The target is the hydrogenase formation protein HupJ from Nitrobacteraceae: MTGGAPAPEADAVAWGELLAEGYREIGDRAMRDLPIYNDALGVEAVGFRRFNGSFVGIMVTPWFMNVVMPTSAMRERSGTSLRFRFPAGDIEFSVSEIGQMGRIASCSLFSPMFEFADMAAARATAEAALAELMLPEDSEEAARRREPATTPIDRRNFLRGALTERRE

The starting binder is a nanobody: EVQLVESGGGQVETGGSLRLSCQASGSISSIVVDAWFRQRPGKEREFVATIDYLVNEITYGSSVKGRFTISRDNAKSTVYLQMNSLKPEDTAVYYCYAGTYFGGSWGQGTQVTVSS

This is the structural model for those sequences.
């Protein structure tokens, strides 16, 4: 056994992998035969890390791409959403409670996933979205990213819906 | 386990409307997706509409888009399919489907007949 410290973020990565297995089971058991399921894709936890005393990452599946965080908040019958502050701005999240996976706060980035031809494209988009989420709105780097041309996807426009969207 | 019971089927004239209901019981907190399917005479079962609760999105089959509306009443654990501007080709047995972490469940079906 090595005596080194655990890798940074290991508990966030482990949580993302646990969720990914749960979504894989949902995909196989409940979603695979629905027309919203993109057979070219699989389930992958992308960029899971510690954030503000908790975890955050992006879950890619054959039928959605979401920003996800654990939460203890109860789901409200009225559809009340939670707000979390990110460097890019306040993001509205919906709470779900899914059997063995516990309570999860989610913000939809894509649903459905038909614009993605393979996991490489979906993963690249997830990585870009997470990077954009972590850039302060008024930073010099955020301003440069608003200029198109050097990225395959306009990351700023991609996040605009998520920053202001209500999901119910 | 989730049990599903459809109701609201019947006979209606072309251009008319019906509202189907699908009431769920059992382990309903495990439902991640609700859907409607139909099977027209001599045809394979086809997708009609779905509500995906993991992303809060609704999707319709191309043949019903703009005419049918899926919705949910959480207090009654009931999913609805409002069917407007009905055509004879909408004649089918309509089934509700609920997908859960443990697998999917189907209702028994309800007959919809649209007369010329």
């Amino acid at each position: 056994m090595t005596g080194g410290a655990p890798a940074p973020e290991a508990d966030a990565v482990a949580w993302g992998e646990l969720l990914a297995e749960g979504y894989r089971e949902i995909g196989d058991r409940a979603m695979r035969d629905l027309p919203i399921y993109n057979d070219a894709l699989g389930v992958e936890a992308v960029g899971f890390r510690r954030f503000n005393g908790s975890f955050v990452g992006i879950m890619v599946t054959p039928w959605f791409m979401n920003v996800v965080m654990p939460t203890s908040a109860m789901r409200e019958r009225s559809g009340t959403s939670l707000r979390f502050r990110f460097p890019a701005g306040d993001i509205e999240f919906s709470v779900s409670e899914i059997g063995q996976m516990g309570r999860i706060a989610s913000c939809s980035l894509f649903s459905p996933m038909f614009e993605f031809a393979d996991m490489a494209a979906a993963r690249a988009t997830a990585e870009a979205a997470l990077a954009e989420l972590m850039l302060p709105e008024d930073s010099e780097e955020a301003a440069r990213r608003r200029e198109p041309a050097t990225t395959p996807i306009d990351r700023r426009n991609f996040l605009r819906g998520a920053l202001t969207e209500r999901r119910e | 386990e989730v049990q599903l019971v459809e109701s609201g089927g019947g006979q209606v004239e072309t251009g008319g409307s019906l509202r189907l209901s699908c009431q769920a019981s059992g382990s309903i907190s495990s439902i991640v997706v609700d859907a409607w399917f139909r099977q027209r005479p001599g045809k394979e079962r086809e997708f009609v509409a779905t509500i995906d609760y993991l992303v809060n999105e609704i999707t319709y089959g191309s043949s019903v888009k703009g005419r049918f509306t899926i919705s949910r009443d959480n207090a009654k654990s009931t999913v609805y399919l409002q069917m407007n501007s009905l055509k004879p080709e909408d004649t089918a047995v309509y089934y509700c489907y609920a997908g859960t972490y443990f697998g999917g469940s189907w209702g028994q079906g309800t007959q919809v007949t649209v007369s010329s």

Residues are numbered sequentially along each chain, not by an antibody scheme. The site on HupJ combines a helical stretch bearing E25, I26, R29, A30 and M31, a hydrophobic loop from L34 to I36, and a patch around W63, F64 and S111. The nanobody's CDR3 lies along the helix, CDR2 covers the patch, and framework residues F37 and F47 meet the loop.

All structures and effects here come from computation, not from experiment. Each mutant is built on the best design so far, the parent sequence, and compared with it.

T59W, in CDR2, gives a predicted gain. Threonine touches only target I36, while tryptophan also reaches S111 and P112, so its broad ring probably covers more surface. Elsewhere, binder G104 gains a backbone hydrogen bond with target R29, and binder E57 eases off target S111. The mutation is carried forward.

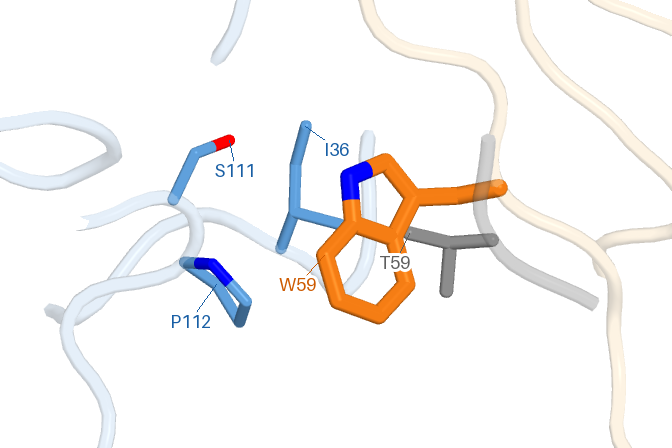
T59W beside target I36, S111 and P112, with the old side chain in gray, the new one in orange and target residues in blue. Dashes in these pictures mark polar contacts in a single prediction; a bond that most other predictions lack is treated as absent in the text.

With N56Y/E57S, also in CDR2, predicted binding is weaker. Tyrosine rests against target S94, which asparagine only grazes, and position 57 stays at the fringe of target S111. These contacts do not explain the loss, and the parent sequence stands.

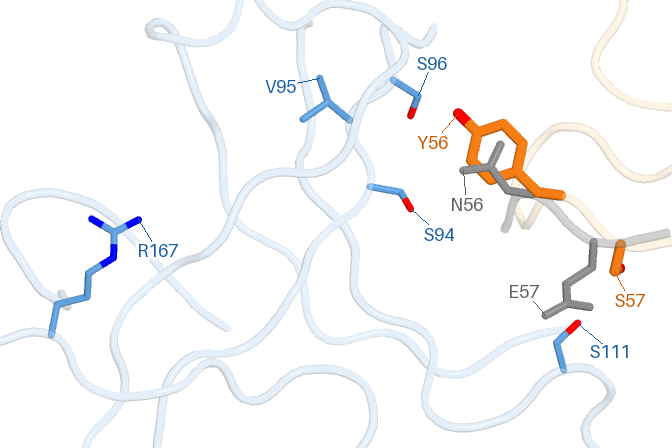
N56Y/E57S near target S94, S96 and S111.

Y53N/V55L brings a large predicted loss. In the parent's CDR2, Y53 has no lasting target contact and V55 leans on target F64. The mutant cannot be placed reliably on HupJ, so crowding by the longer leucine is only one possible cause.

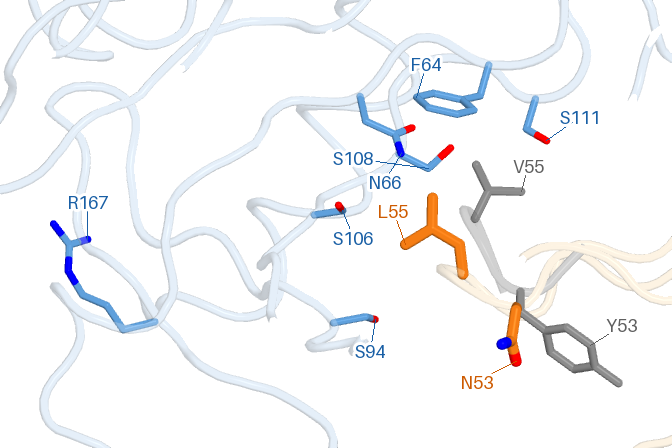
Y53N/V55L with target F64, N66 and S111 among the residues shown.

E57W/F102D is predicted to destabilize the complex severely. The original residues, in CDR2 and CDR3, only brush target S111 and R29 respectively. An aspartate near an arginine looks attractive on paper, but no dependable structure emerges to show such a pairing.

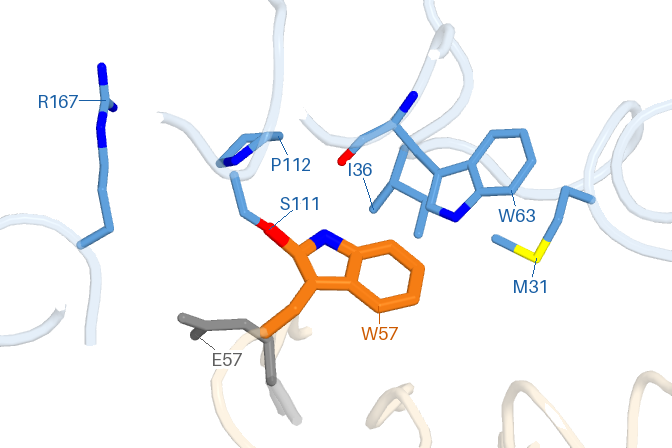
E57W near target I36, W63, S111 and P112.

Y101R, in CDR3, is predicted to stabilize the complex. Tyrosine contacts target I26 and Q100, and its backbone bonds to R29. Arginine lies against target E25, I26 and M101 and forms a salt bridge with E25. That charge pair appears to outweigh the hydrogen bonds to R29 lost from binder positions 101 and 104. R101 joins the parent sequence.

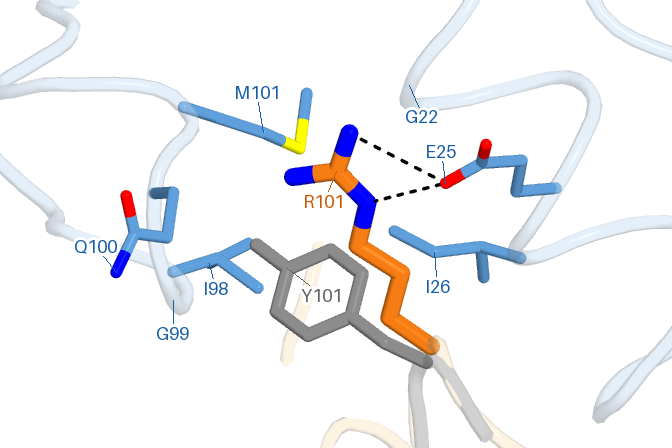
Y101R beside target E25, I26, Q100 and M101.

For E57Q/F102S, predicted binding is stronger. The neutral glutamine settles against target S111, which glutamate hardly reaches, while serine is as peripheral to target R29 as phenylalanine. This mutant alone cannot separate their contributions, and both are kept.

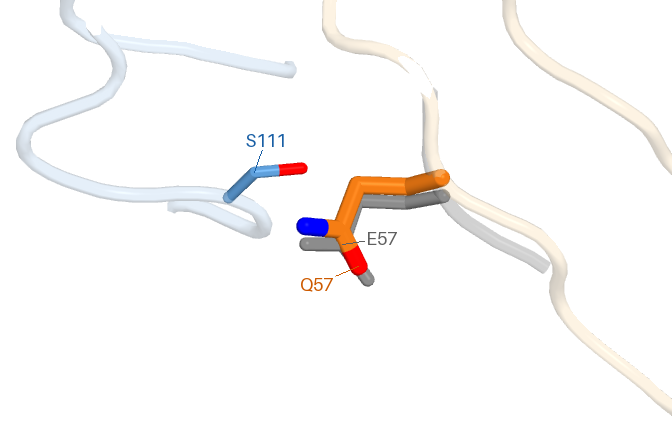
E57Q next to target S111.

S102F, a reversion, produces a large predicted loss. The backbone at 102 gains a hydrogen bond to target R29, but neighboring binder R101 stops packing against target E25. Serine therefore matters in this background, perhaps because a small polar residue lets CDR3 position the arginine well.

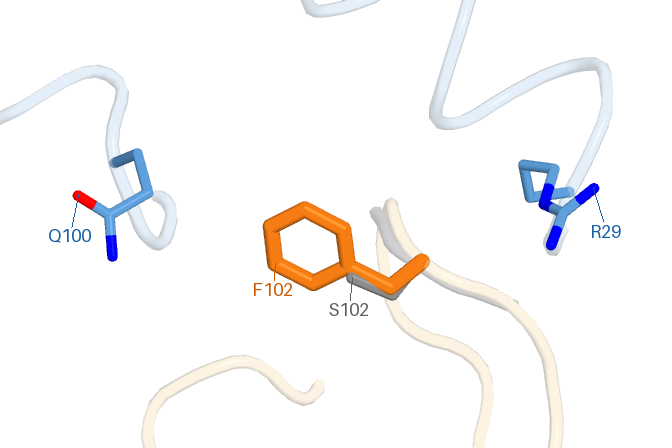
S102F with target R29 and Q100.

W59T/R101Y restores two starting residues, and predicted binding is much weaker. Threonine keeps target I36 but gives up P112. Tyrosine touches target I26, I98 and G99, without the salt bridge to E25. Binder Y97 picks up target L34, which apparently cannot compensate. The result agrees with the earlier single mutations at these positions.

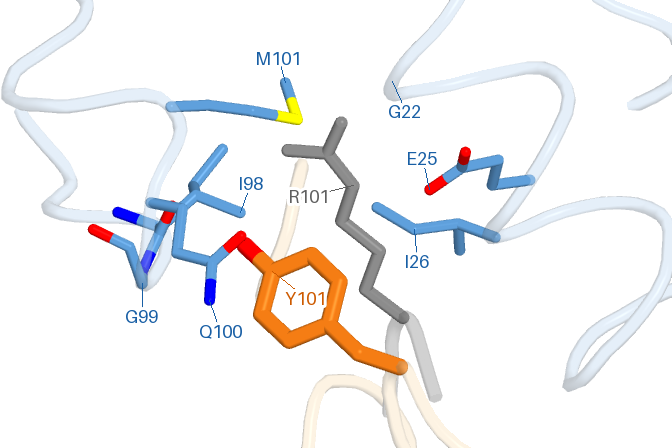
R101Y among target E25, I26, I98 and G99.

D52S/Y97I comes with a steep predicted loss. In the parent, D52 in CDR2 hydrogen bonds to target W63, and Y97 in CDR3 to the backbone of target A30. Serine may be too short for the first bond, and isoleucine has no hydroxyl for the second, though the mutant's placement is too uncertain to check.

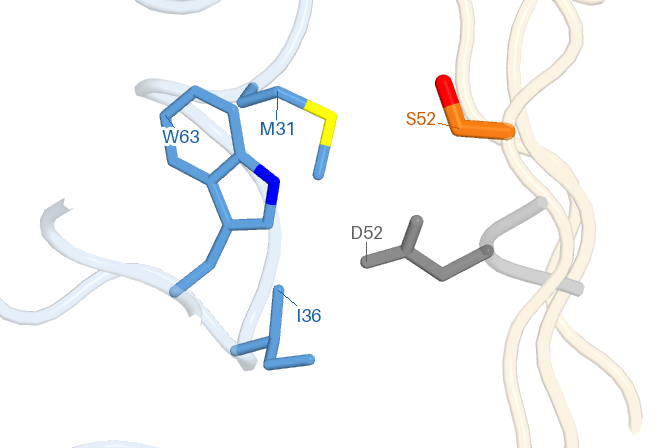
D52S near target M31, I36 and W63.

L54H/G104E greatly weakens predicted binding and leaves no trustworthy model of the complex. Binder L54 normally nestles among target Y23, I26, W63, F64 and I98, whereas G104 just skims target R29. A polar histidine plausibly suits that hydrophobic pocket poorly, but losing glycine could also strain CDR3.

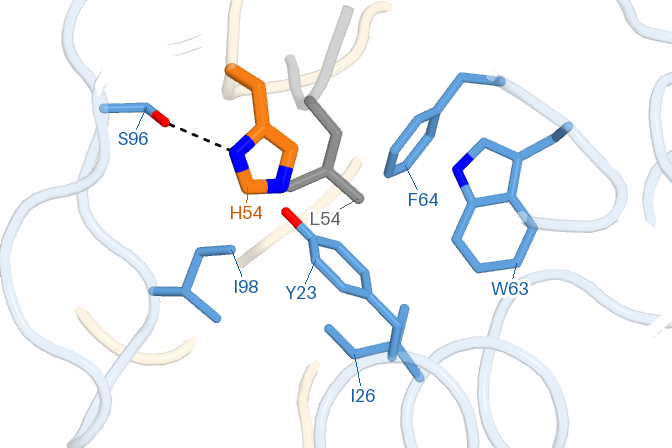
L54H surrounded by target Y23, I26, W63, F64 and I98.

The triple reversion W59T/R101Y/S102F gives a large predicted loss. Threonine holds no stable contact where tryptophan meets target I36 and P112, and position 102 stays marginal. Tyrosine hydrogen bonds to target E25 and, through its backbone, to R29, but these bonds do not seem to make up for the ring, charge and serine removed.

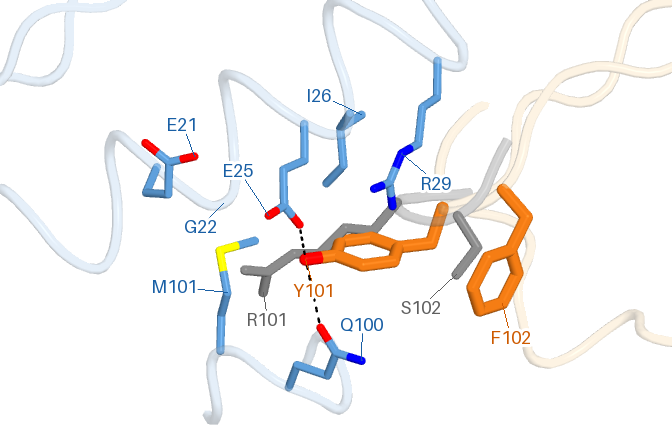
R101Y and S102F alongside target E25, I26 and R29.

V32A/V33F/T100F is predicted to be strongly destabilizing. The two CDR1 valines sit against the target, V32 on I26 and V33 on M31 and L34, while binder T100 grazes target A30. Two new rings may be too bulky here, though without a reliable structure that remains a guess.

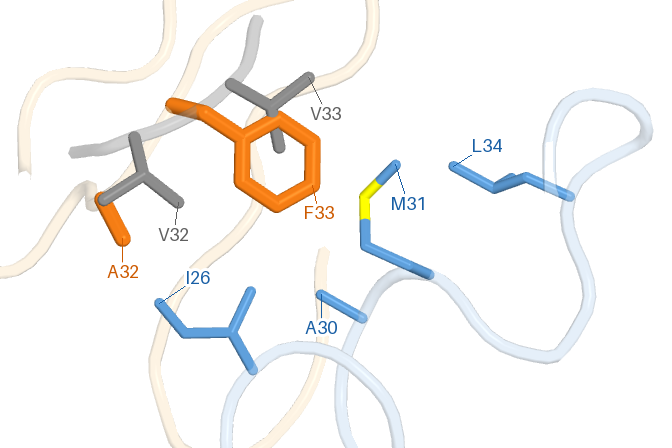
V32A and V33F with target I26, A30, M31 and L34.

With Y97S/G104P, predicted binding falls sharply, and the binding mode is unresolved. Serine probably cannot span the distance that tyrosine covers to target A30. Proline, replacing a glycine at the edge of target R29, may also distort the CDR3 backbone.

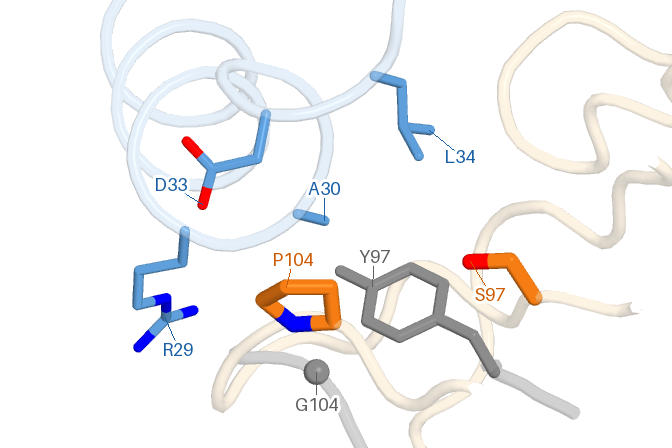
Y97S/G104P near target R29, A30, D33 and L34.

D52H/S102Y causes a large predicted loss, with no convincing placement on HupJ. It replaces the aspartate that bonds to target W63 and returns an aromatic ring to position 102, near target R29. Given the S102F result, either mutation could be responsible.

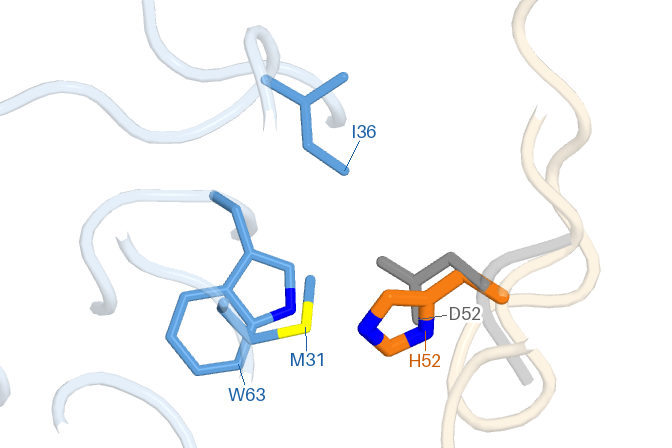
D52H, laid onto the earlier design's pose, with target M31, I36 and W63.

V55G/W59T/G104K makes predicted binding far weaker. The nanobody shifts: glycine loses valine's contacts with target F64 and S111, and threonine trades tryptophan's hold on I36 and P112 for a hydrogen bond to S111. Lysine forms a salt bridge with target D33, but binder R101 loses its own with E25, and binder L54 leaves target W63. A new charge pair need not pay for disruption elsewhere.

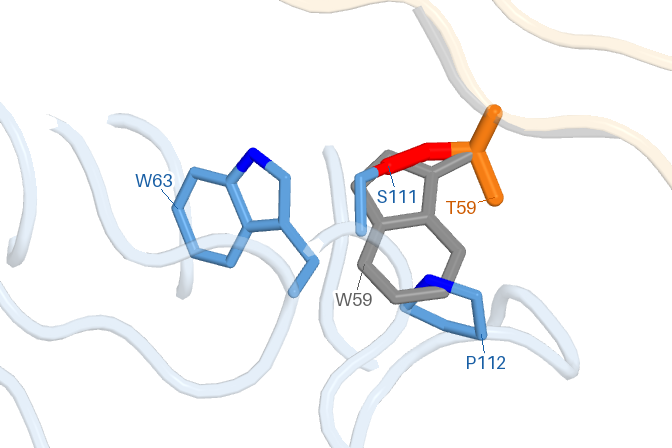
W59T, with the old binder laid onto the new pose, beside target W63, S111 and P112.

V33A/V55G/T100S yields a predicted gain. Alanine keeps target M31 but releases L34, and position 100 still only skirts target A30. Glycine exchanges valine's packing for a backbone hydrogen bond to target S111. Binder L54 loses target W63, but further hydrogen bonds involving backbone link binder L54, Q57 and R101 to target N66, W63 and R29 respectively. Smaller side chains may let the loops sit closer, although no single mutation can take the credit. All three enter the parent sequence.

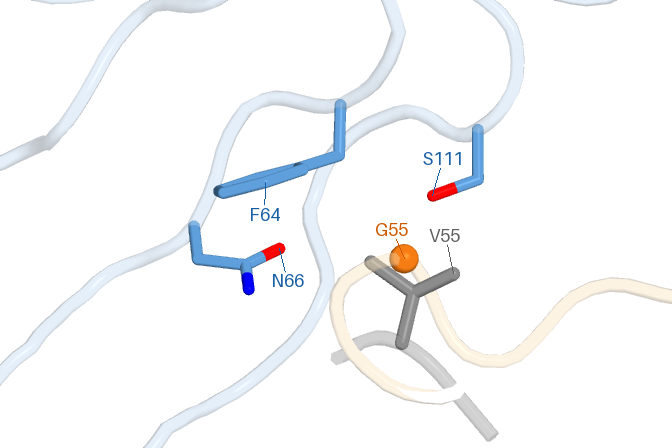
V55G with target F64, N66 and S111.

G55A/Y97K/S102P is predicted to destabilize the complex greatly. It alters the glycine bonded to target S111, the tyrosine holding target A30 and L34, and the serine near R29. No reliable arrangement is found, so stiffer loops and the missing tyrosine are both possible explanations, and the parent sequence is retained.

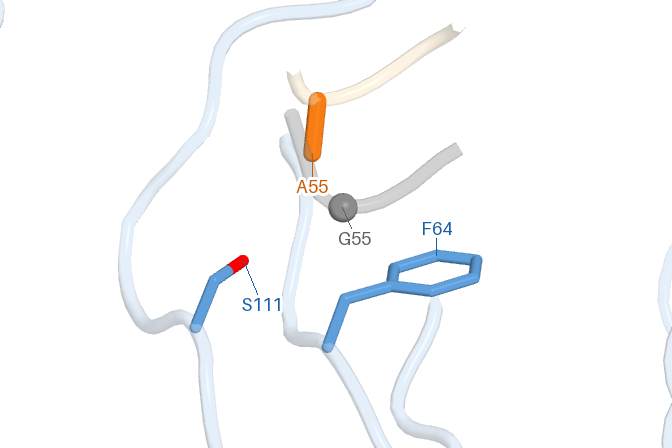
G55A, laid onto the earlier design's pose, near target F64 and S111.

The best design carries V33A/V55G/E57Q/T59W/T100S/Y101R/F102S. Its interface is modelled with confidence, and its predicted binding is far stronger than that of the starting nanobody.

Its sequence is: EVQLVESGGGQVETGGSLRLSCQASGSISSIVADAWFRQRPGKEREFVATIDYLGNQIWYGSSVKGRFTISRDNAKSTVYLQMNSLKPEDTAVYYCYAGSRSGGSWGQGTQVTVSS

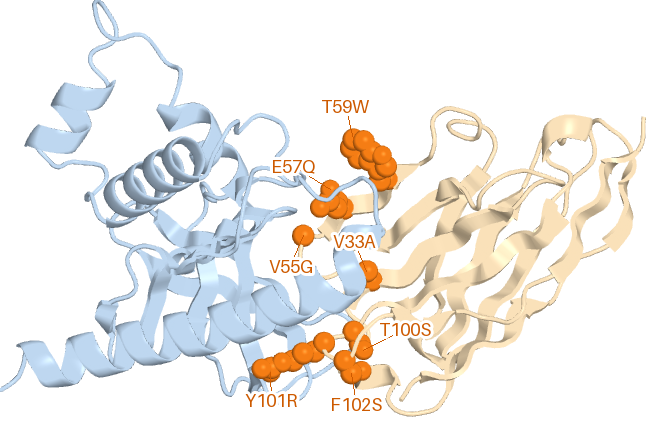
The final complex, with HupJ in pale blue, the nanobody in pale orange and side chains that differ from the start as orange spheres.

Against HupJ, the predictions favor a CDR2 that covers hydrophobic surface and adds hydrogen bonds around it. Leucine at 54 fills the pocket of target Y23, I26, F64 and I98, and tryptophan at 59 spans target I36, P112 and F114. Binder D52 and Q57 both bond to target W63. Along the helix, the predictions favor arginine at 101 for target E25, a small serine at 102, and tyrosine at 97 for target A30 and L34. Binder V32, F37 and F47 supply hydrophobic contacts to target I26, L34 and P35, and small residues at binder 33, 55 and 100 are favored as a set.

The clearest thing to avoid is phenylalanine at 102 beside R101, along with giving up W59 or R101. Binder D52, L54 and Y97 are also best left alone: every mutant that replaces one has a large predicted loss, though always in company with other mutations.